The target is a DUF4279 domain-containing protein: MGLINRCEASIRLFGDDLIPEEVCRLFGHFPSKAWMKGYQYTTSSGATVLRKTGAWILDADLSETGDFDGQISQLLAQIPIGTDVWLELGKRFEIDIYCGWFMHGSSEGVAISPQSLLMLGERNIALSVEIYASFNDE

The starting binder is a nanobody, numbered sequentially along its chain: EVQLVESGGGLVQPGGSLTLSCAASGSLSSFTALAWYRQAPGKKRELVAGIFSDDGTAYMDSVKGRFTISRDNAKNSVYLQMNSLRAEDTAVYYCAAIRIKPVYQIYWGQGTLVTVSS

Modelled complex:
Amino acid sequence: MGLINRCEASIRLFGDDLIPEEVCRLFGHFPSKAWMKGYQYTTSSGATVLRKTGAWILDADLSETGDFDGQISQLLAQIPIGTDVWLELGKRFEIDIYCGWFMHGSSEGVAISPQSLLMLGERNIALSVEIYASFNDE
Amino acid sequence: EVQLVESGGGLVQPGGSLTLSCAASGSLSSFTALAWYRQAPGKKRELVAGIFSDDGTAYMDSVKGRFTISRDNAKNSVYLQMNSLRAEDTAVYYCAAIRIKPVYQIYWGQGTLVTVSS
Repeated sequence: MGLINRCEASIRLFGDDLIPEEVCRLFGHFPSKAWMKGYQYTTSSGATVLRKTGAWILDADLSETGDFDGQISQLLAQIPIGTDVWLELGKRFEIDIYCGWFMHGSSEGVAISPQSLLMLGERNIALSVEIYASFNDE
Repeated sequence: EVQLVESGGGLVQPGGSLTLSCAASGSLSSFTALAWYRQAPGKKRELVAGIFSDDGTAYMDSVKGRFTISRDNAKNSVYLQMNSLRAEDTAVYYCAAIRIKPVYQIYWGQGTLVTVSS
């Protein structure tokens, strides 16, 4: 089985009541992207985008070696709050680790270590995966 | 939009102290937070300290009790007082201004080198 070598990862919080500065204070860290519910902007193509919920998103460094376990470890180490605090946050917000999986062939795999799965599970953080085919990606 | 210029870097012995300064080209009062980041050779840029508009602060664990971030809005400046310096504090230090509303934006300085060596 060939292993994927390019992946993106982010930790994301979503919620209607999300106030990005409040999250920054709690985490002691700043996001890559954040907004409040109701934020609206116009894209370069002229389309209007309305943010239907608030978000706080922190990106891991891109991996060109398929090191998703390292990306998870990086993200969680940057936010060194206790597991009980994560569990309380999950009552207010949707929380996940997002993974963008970029294929370069027709059949590739990803291995996720038991330690990474435990770290996500004990924090009640979901794993969300989006797979980009090499021939259809735009 | 805002230009940030760091100063105060240099060579210092372990256990020594250094004050970094960051001067902004305009008012800092509109930013949600100001911060110092650092990047050591071969490592990724990491947050060192941040200060919010209400003067609330955040520090990475390894610098708590040794580093103090502060600001002077009248001088459009942010500072990092670094005490009890260690070899692992050697890095290029970057000043950052952070605006969250209406959308997250971060503005970077060009960096100042701090070397801690005997």

All structures and binding changes described here are computed predictions, not experimental observations.

Variant T32R+D54G is predicted to be strongly affinity-lowering. In the starting binder, T32 in CDR1 rests against target E21, and D54 in CDR2 forms a salt bridge with target R25. The variant cannot be placed reliably on the target. Losing the acid is a plausible cause, but the arginine may also contribute.

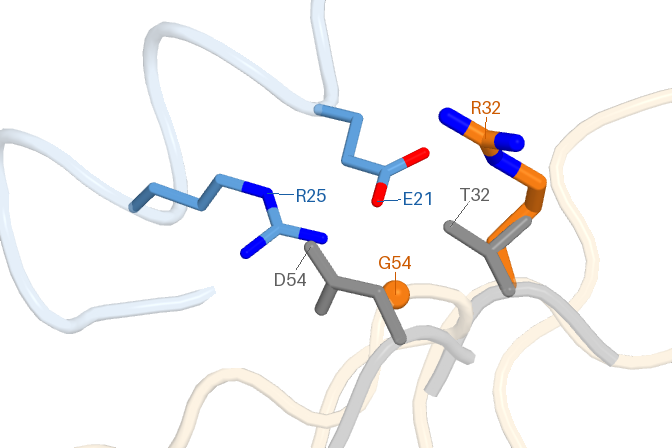
T32R+D54G laid onto the earlier pose near target E21 and R25, with old side chains gray, new ones orange and target residues blue. These views use one predicted model apiece and draw its polar contacts as dashes; the text follows the consensus of the predictions, so the two can differ.

Note on T32K+V103W: predicted binding falls sharply. The threonine beside target E21 and the CDR3 valine against target Y39 both give way to larger residues, and no dependable pose emerges. Lysine might seem a natural partner for the glutamate, but complementary charges help only if the geometry lets them meet.

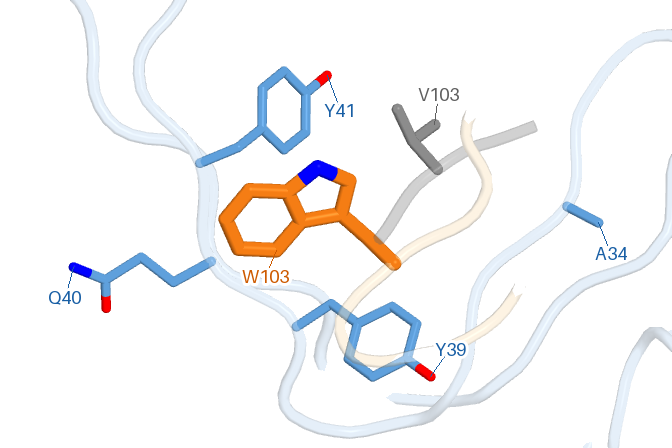
V103W beside target A34, Y39, Q40 and Y41.

Here A58I+V103A greatly raises predicted binding and becomes the running best. In CDR2, A58 reaches only target G28, whereas isoleucine extends to the ring of target F30. Binder position 103 still touches target Y39 as alanine. Added hydrophobic contact is a likely explanation, although neither replacement is tested alone.

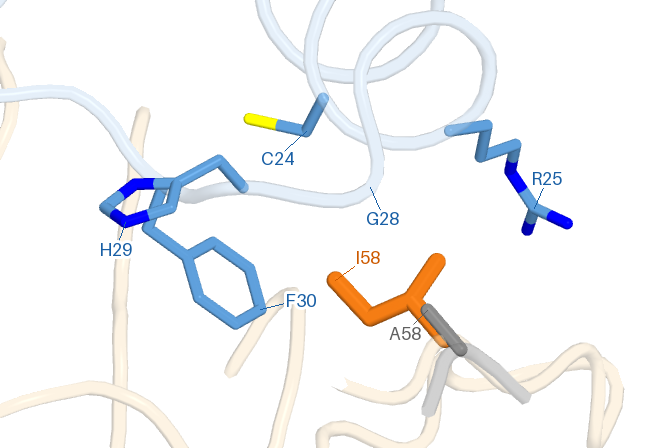
A58I among target C24, R25, G28, H29 and F30.

The T32Y variant's modelled affinity appears far lower than that of the running best. Threonine touches only target E21, while tyrosine lies against P20, E21 and C24 of that helix and hydrogen-bonds to the E21 backbone. These richer contacts do not explain the loss.

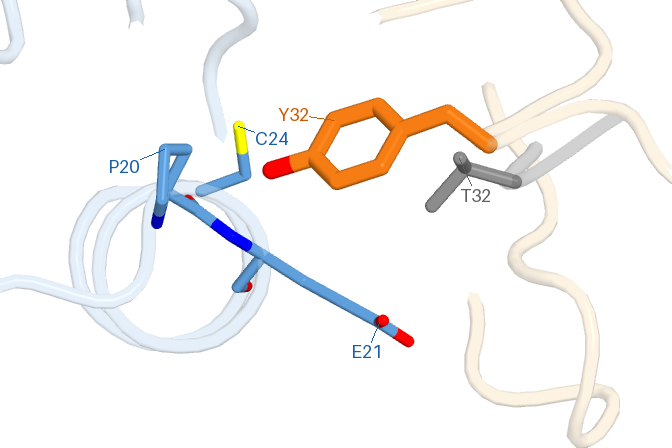
T32Y beside target P20, E21 and C24.

Variant A33F+A103D is predicted to be roughly affinity-preserving and is not carried forward. In CDR1, F33 adds target E21 and C24 to alanine's contact with F30, while binder D103 shifts from target Y39 to Y41. Among other rearrangements, binder P102 leaves target Y39, and binder Y104 loses its backbone hydrogen bond to target A34. Gains and losses may cancel.

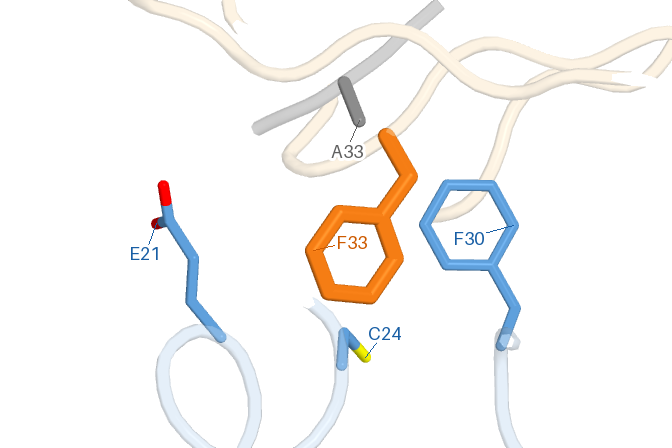
A33F beside target E21, C24 and F30.

Note on F52G: computed binding drops steeply. This CDR2 phenylalanine spans target E21, C24, R25 and F30, covering a helix and the adjoining loop. Glycine leaves no side chain to fill that space, which probably explains why no convincing complex is found.

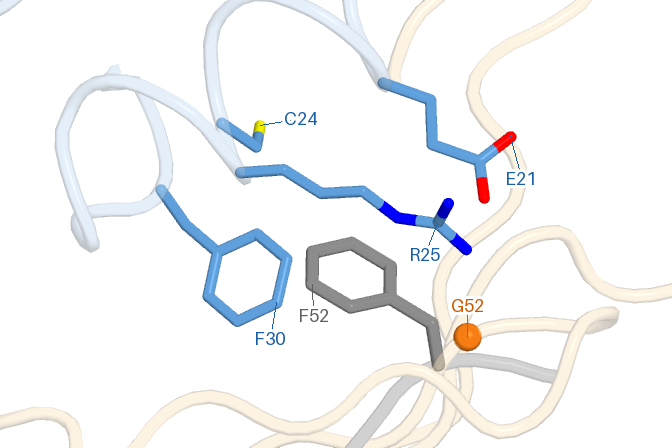
F52G among target E21, C24, R25 and F30.

Here G56E+Y104Q raises predicted binding, and both replacements join the running best. In CDR2, G56 only grazes target R25, but glutamate forms a salt bridge with it. In CDR3, Q104 gives up some of tyrosine's packing along the target strand, keeps the hydrogen bonds to the backbone of target P31 and A34, and adds one to that of S32. Either new polar interaction could account for the gain.

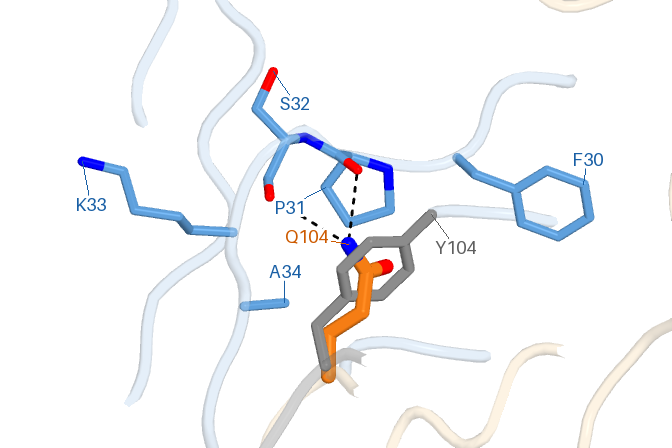
Y104Q along target F30, P31, S32, K33 and A34.

Compared with the running best, I100L has higher modelled affinity and takes its place. This CDR3 residue stays against target P20 and E21 but trades P31 and A34 for C24. Leucine is the same size as isoleucine and branches farther from the backbone, a shape that may suit the helix better.

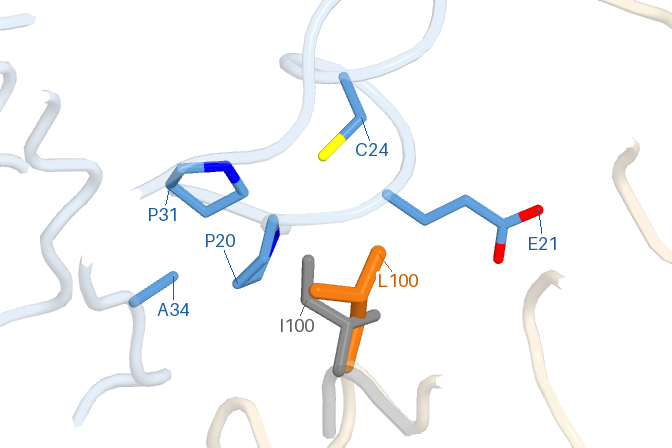
I100L among target P20, E21, C24, P31 and A34.

Variant F52Q is computed to be strongly affinity-lowering. Glutamine retains target R25 but loses E21, C24 and F30. Binder E56 also loses its salt bridge, and binder L100 parts from target C24. The aromatic ring thus seems to support neighbouring interactions in a way that a flexible amide cannot.

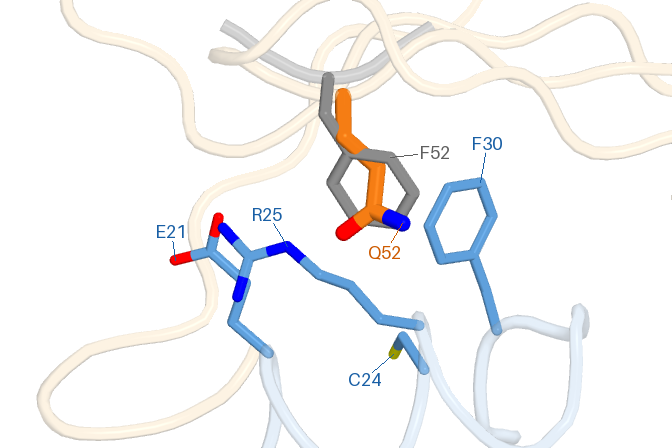
F52Q among target E21, C24, R25 and F30.

Note on A33F: predicted binding goes far down. Like alanine, phenylalanine touches target F30, but binder framework residue L47 loses target H29 and F30, and binder F52 loses target C24. The ring may displace its neighbours here. Since it is tolerated alongside A103D in an earlier background, its cost seems to depend on context.

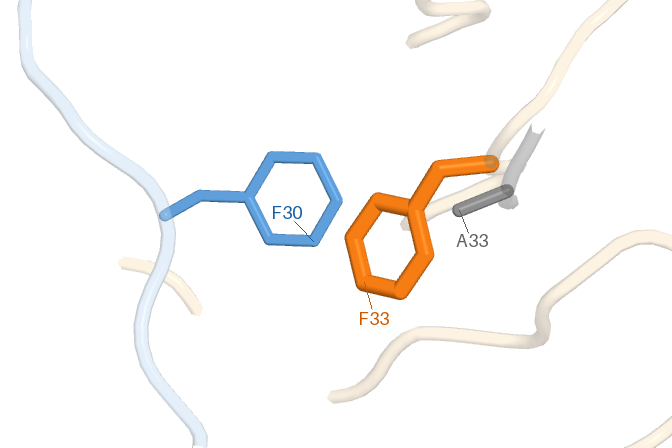
A33F beside target F30.

Here L100M+Q104I keeps predicted binding about steady, leaving the running best unchanged. Methionine preserves leucine's helix contacts and adds target F30. Isoleucine loses the hydrogen bonds to target P31 and S32 but keeps the backbone pairing with target A34. A salt bridge from binder K43 to target E64 also disappears, so extra packing may be offsetting lost polar contacts.

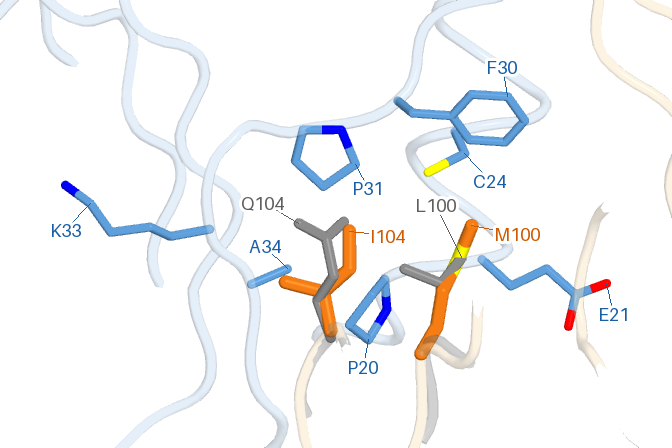
L100M+Q104I with target P20, E21, C24, F30, P31, K33 and A34.

The expected affinity of T32S+F52N is far below that of the running best. Serine trims the side chain next to target E21, asparagine replaces the ring over target C24 and F30, and the binder's placement becomes uncertain. The other replacements of binder F52 suggest that losing the ring is sufficient, leaving serine's effect unknown.

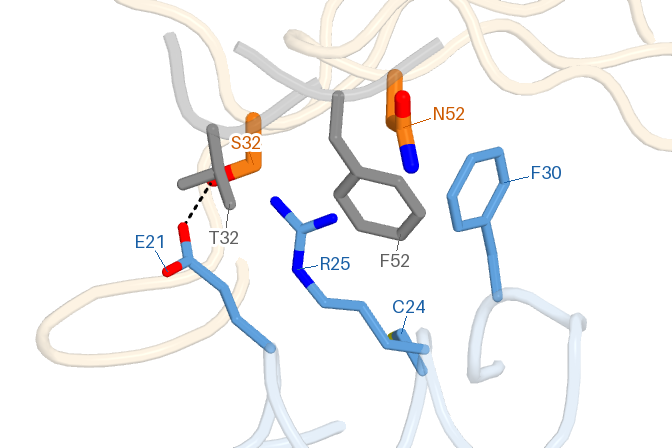
T32S+F52N with target E21, C24, R25 and F30.

Variant A33L+G50M is predicted to lower affinity severely. Binder A33 touches target F30, and G50 in CDR2 just brushes it. After replacement, L33 has no stable partner and M50 meets target G28 instead. Binder L47 and F52 both lose target F30, although binder I106 gains it. Added bulk may disrupt the fit around that ring.

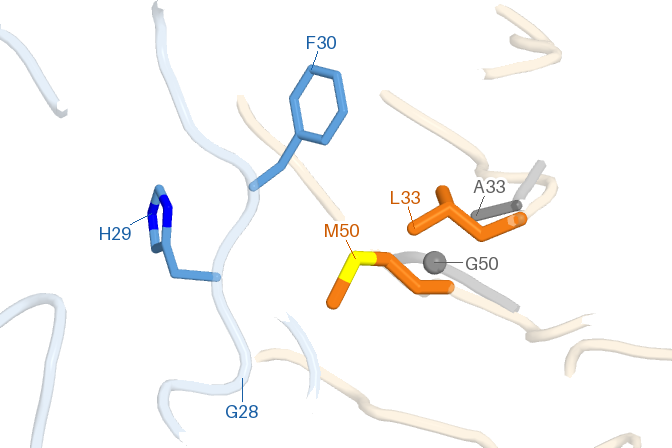
A33L+G50M beside target G28, H29 and F30.

Note on L100T+P102V: modelled binding declines greatly. The shorter, more polar threonine only skims target P20 and E21 and no longer reaches C24. Valine retains proline's backbone hydrogen bond with target M36 and its contact with Y39, but binder K101 and A103 lose target M36 and W35, respectively. Poorer coverage of the helix is a plausible cause, as is a change in CDR3 shape.

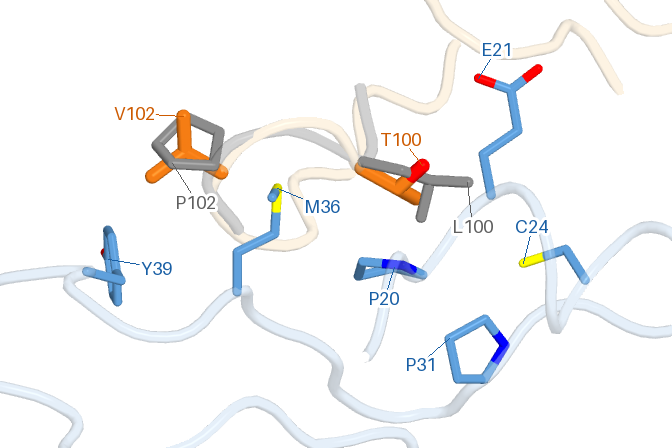
L100T+P102V with target P20, E21, C24, P31, M36 and Y39.

Here Q104V leaves predicted binding about level and is not adopted. Valine gives up the hydrogen bonds to target P31 and S32, yet still lies against P31 and A34 and pairs with the A34 backbone. That pairing needs no particular side chain, which may explain why both valine and isoleucine are tolerated.

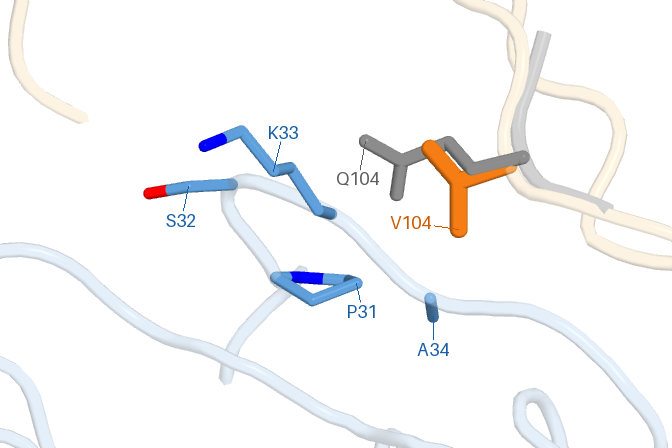
Q104V along target P31, S32, K33 and A34.

Relative to the running best, A33V+D54A has much lower computed affinity. Valine still touches target F30, but A54 has no lasting contact in place of the salt bridge to target R25, and the binder sits differently. The missing charge, the larger residue at position 33, or both could be responsible.

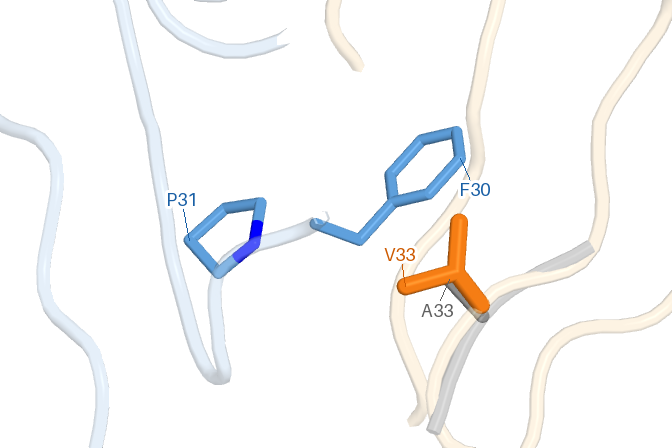
A33V near target F30 and P31, with the old binder laid onto the new pose.

Variant A35S+I98G is predicted to be affinity-lowering. In CDR1, serine meets target F30 more fully than alanine does, but glycine removes the CDR3 isoleucine's contact with the same ring. The bonds from binder K43 to target E64 and from binder Q104 to target S32 also go. A small polar group probably cannot make up for the lost hydrophobic surface.

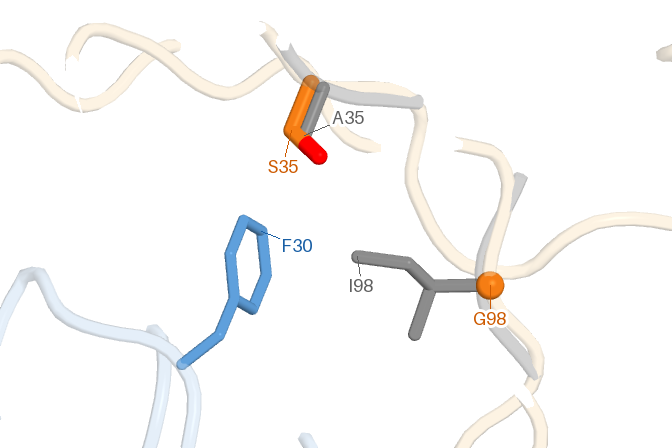
A35S+I98G beside target F30.

The best design overall carries G56E+A58I+I100L+V103A+Y104Q and is predicted to bind far better than the start, with a confidently modelled interface: EVQLVESGGGLVQPGGSLTLSCAASGSLSSFTALAWYRQAPGKKRELVAGIFSDDETIYMDSVKGRFTISRDNAKNSVYLQMNSLRAEDTAVYYCAAIRLKPAQQIYWGQGTLVTVSS

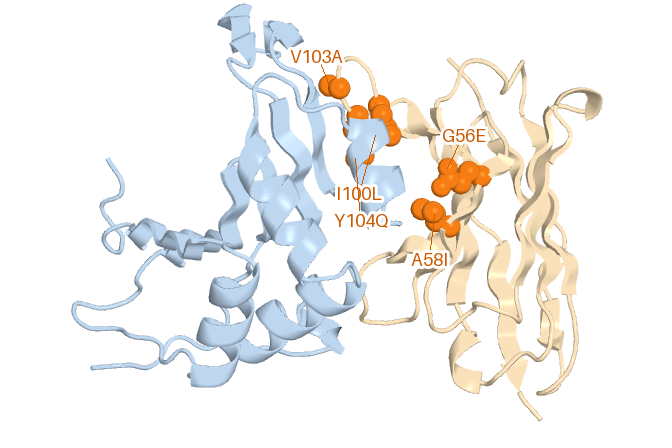
The whole final complex, with the target pale blue, the binder pale orange and side chains that differ from the start as orange spheres.

The predictions favor a binder that surrounds target F30 and the neighbouring helix with well-fitted hydrophobic side chains. On the binder, that means an aromatic ring at 52, leucine at 100, and aliphatic support from L47, I58 and I98. They also favor acids at binder positions 54 and 56 facing target R25, although neither is tested in isolation. In CDR3, positions 102 and 104 pair with the backbone of target M36 and A34, and glutamine or valine serves about equally at 104.

The predictions argue against a small or polar residue at binder position 52, and against large residues at 32. Designs that shorten 98 or 100 also fare worse, and small residues are the safer choice at 33 and 50. On this surface, an added contact seems most useful when it leaves the surrounding ones intact.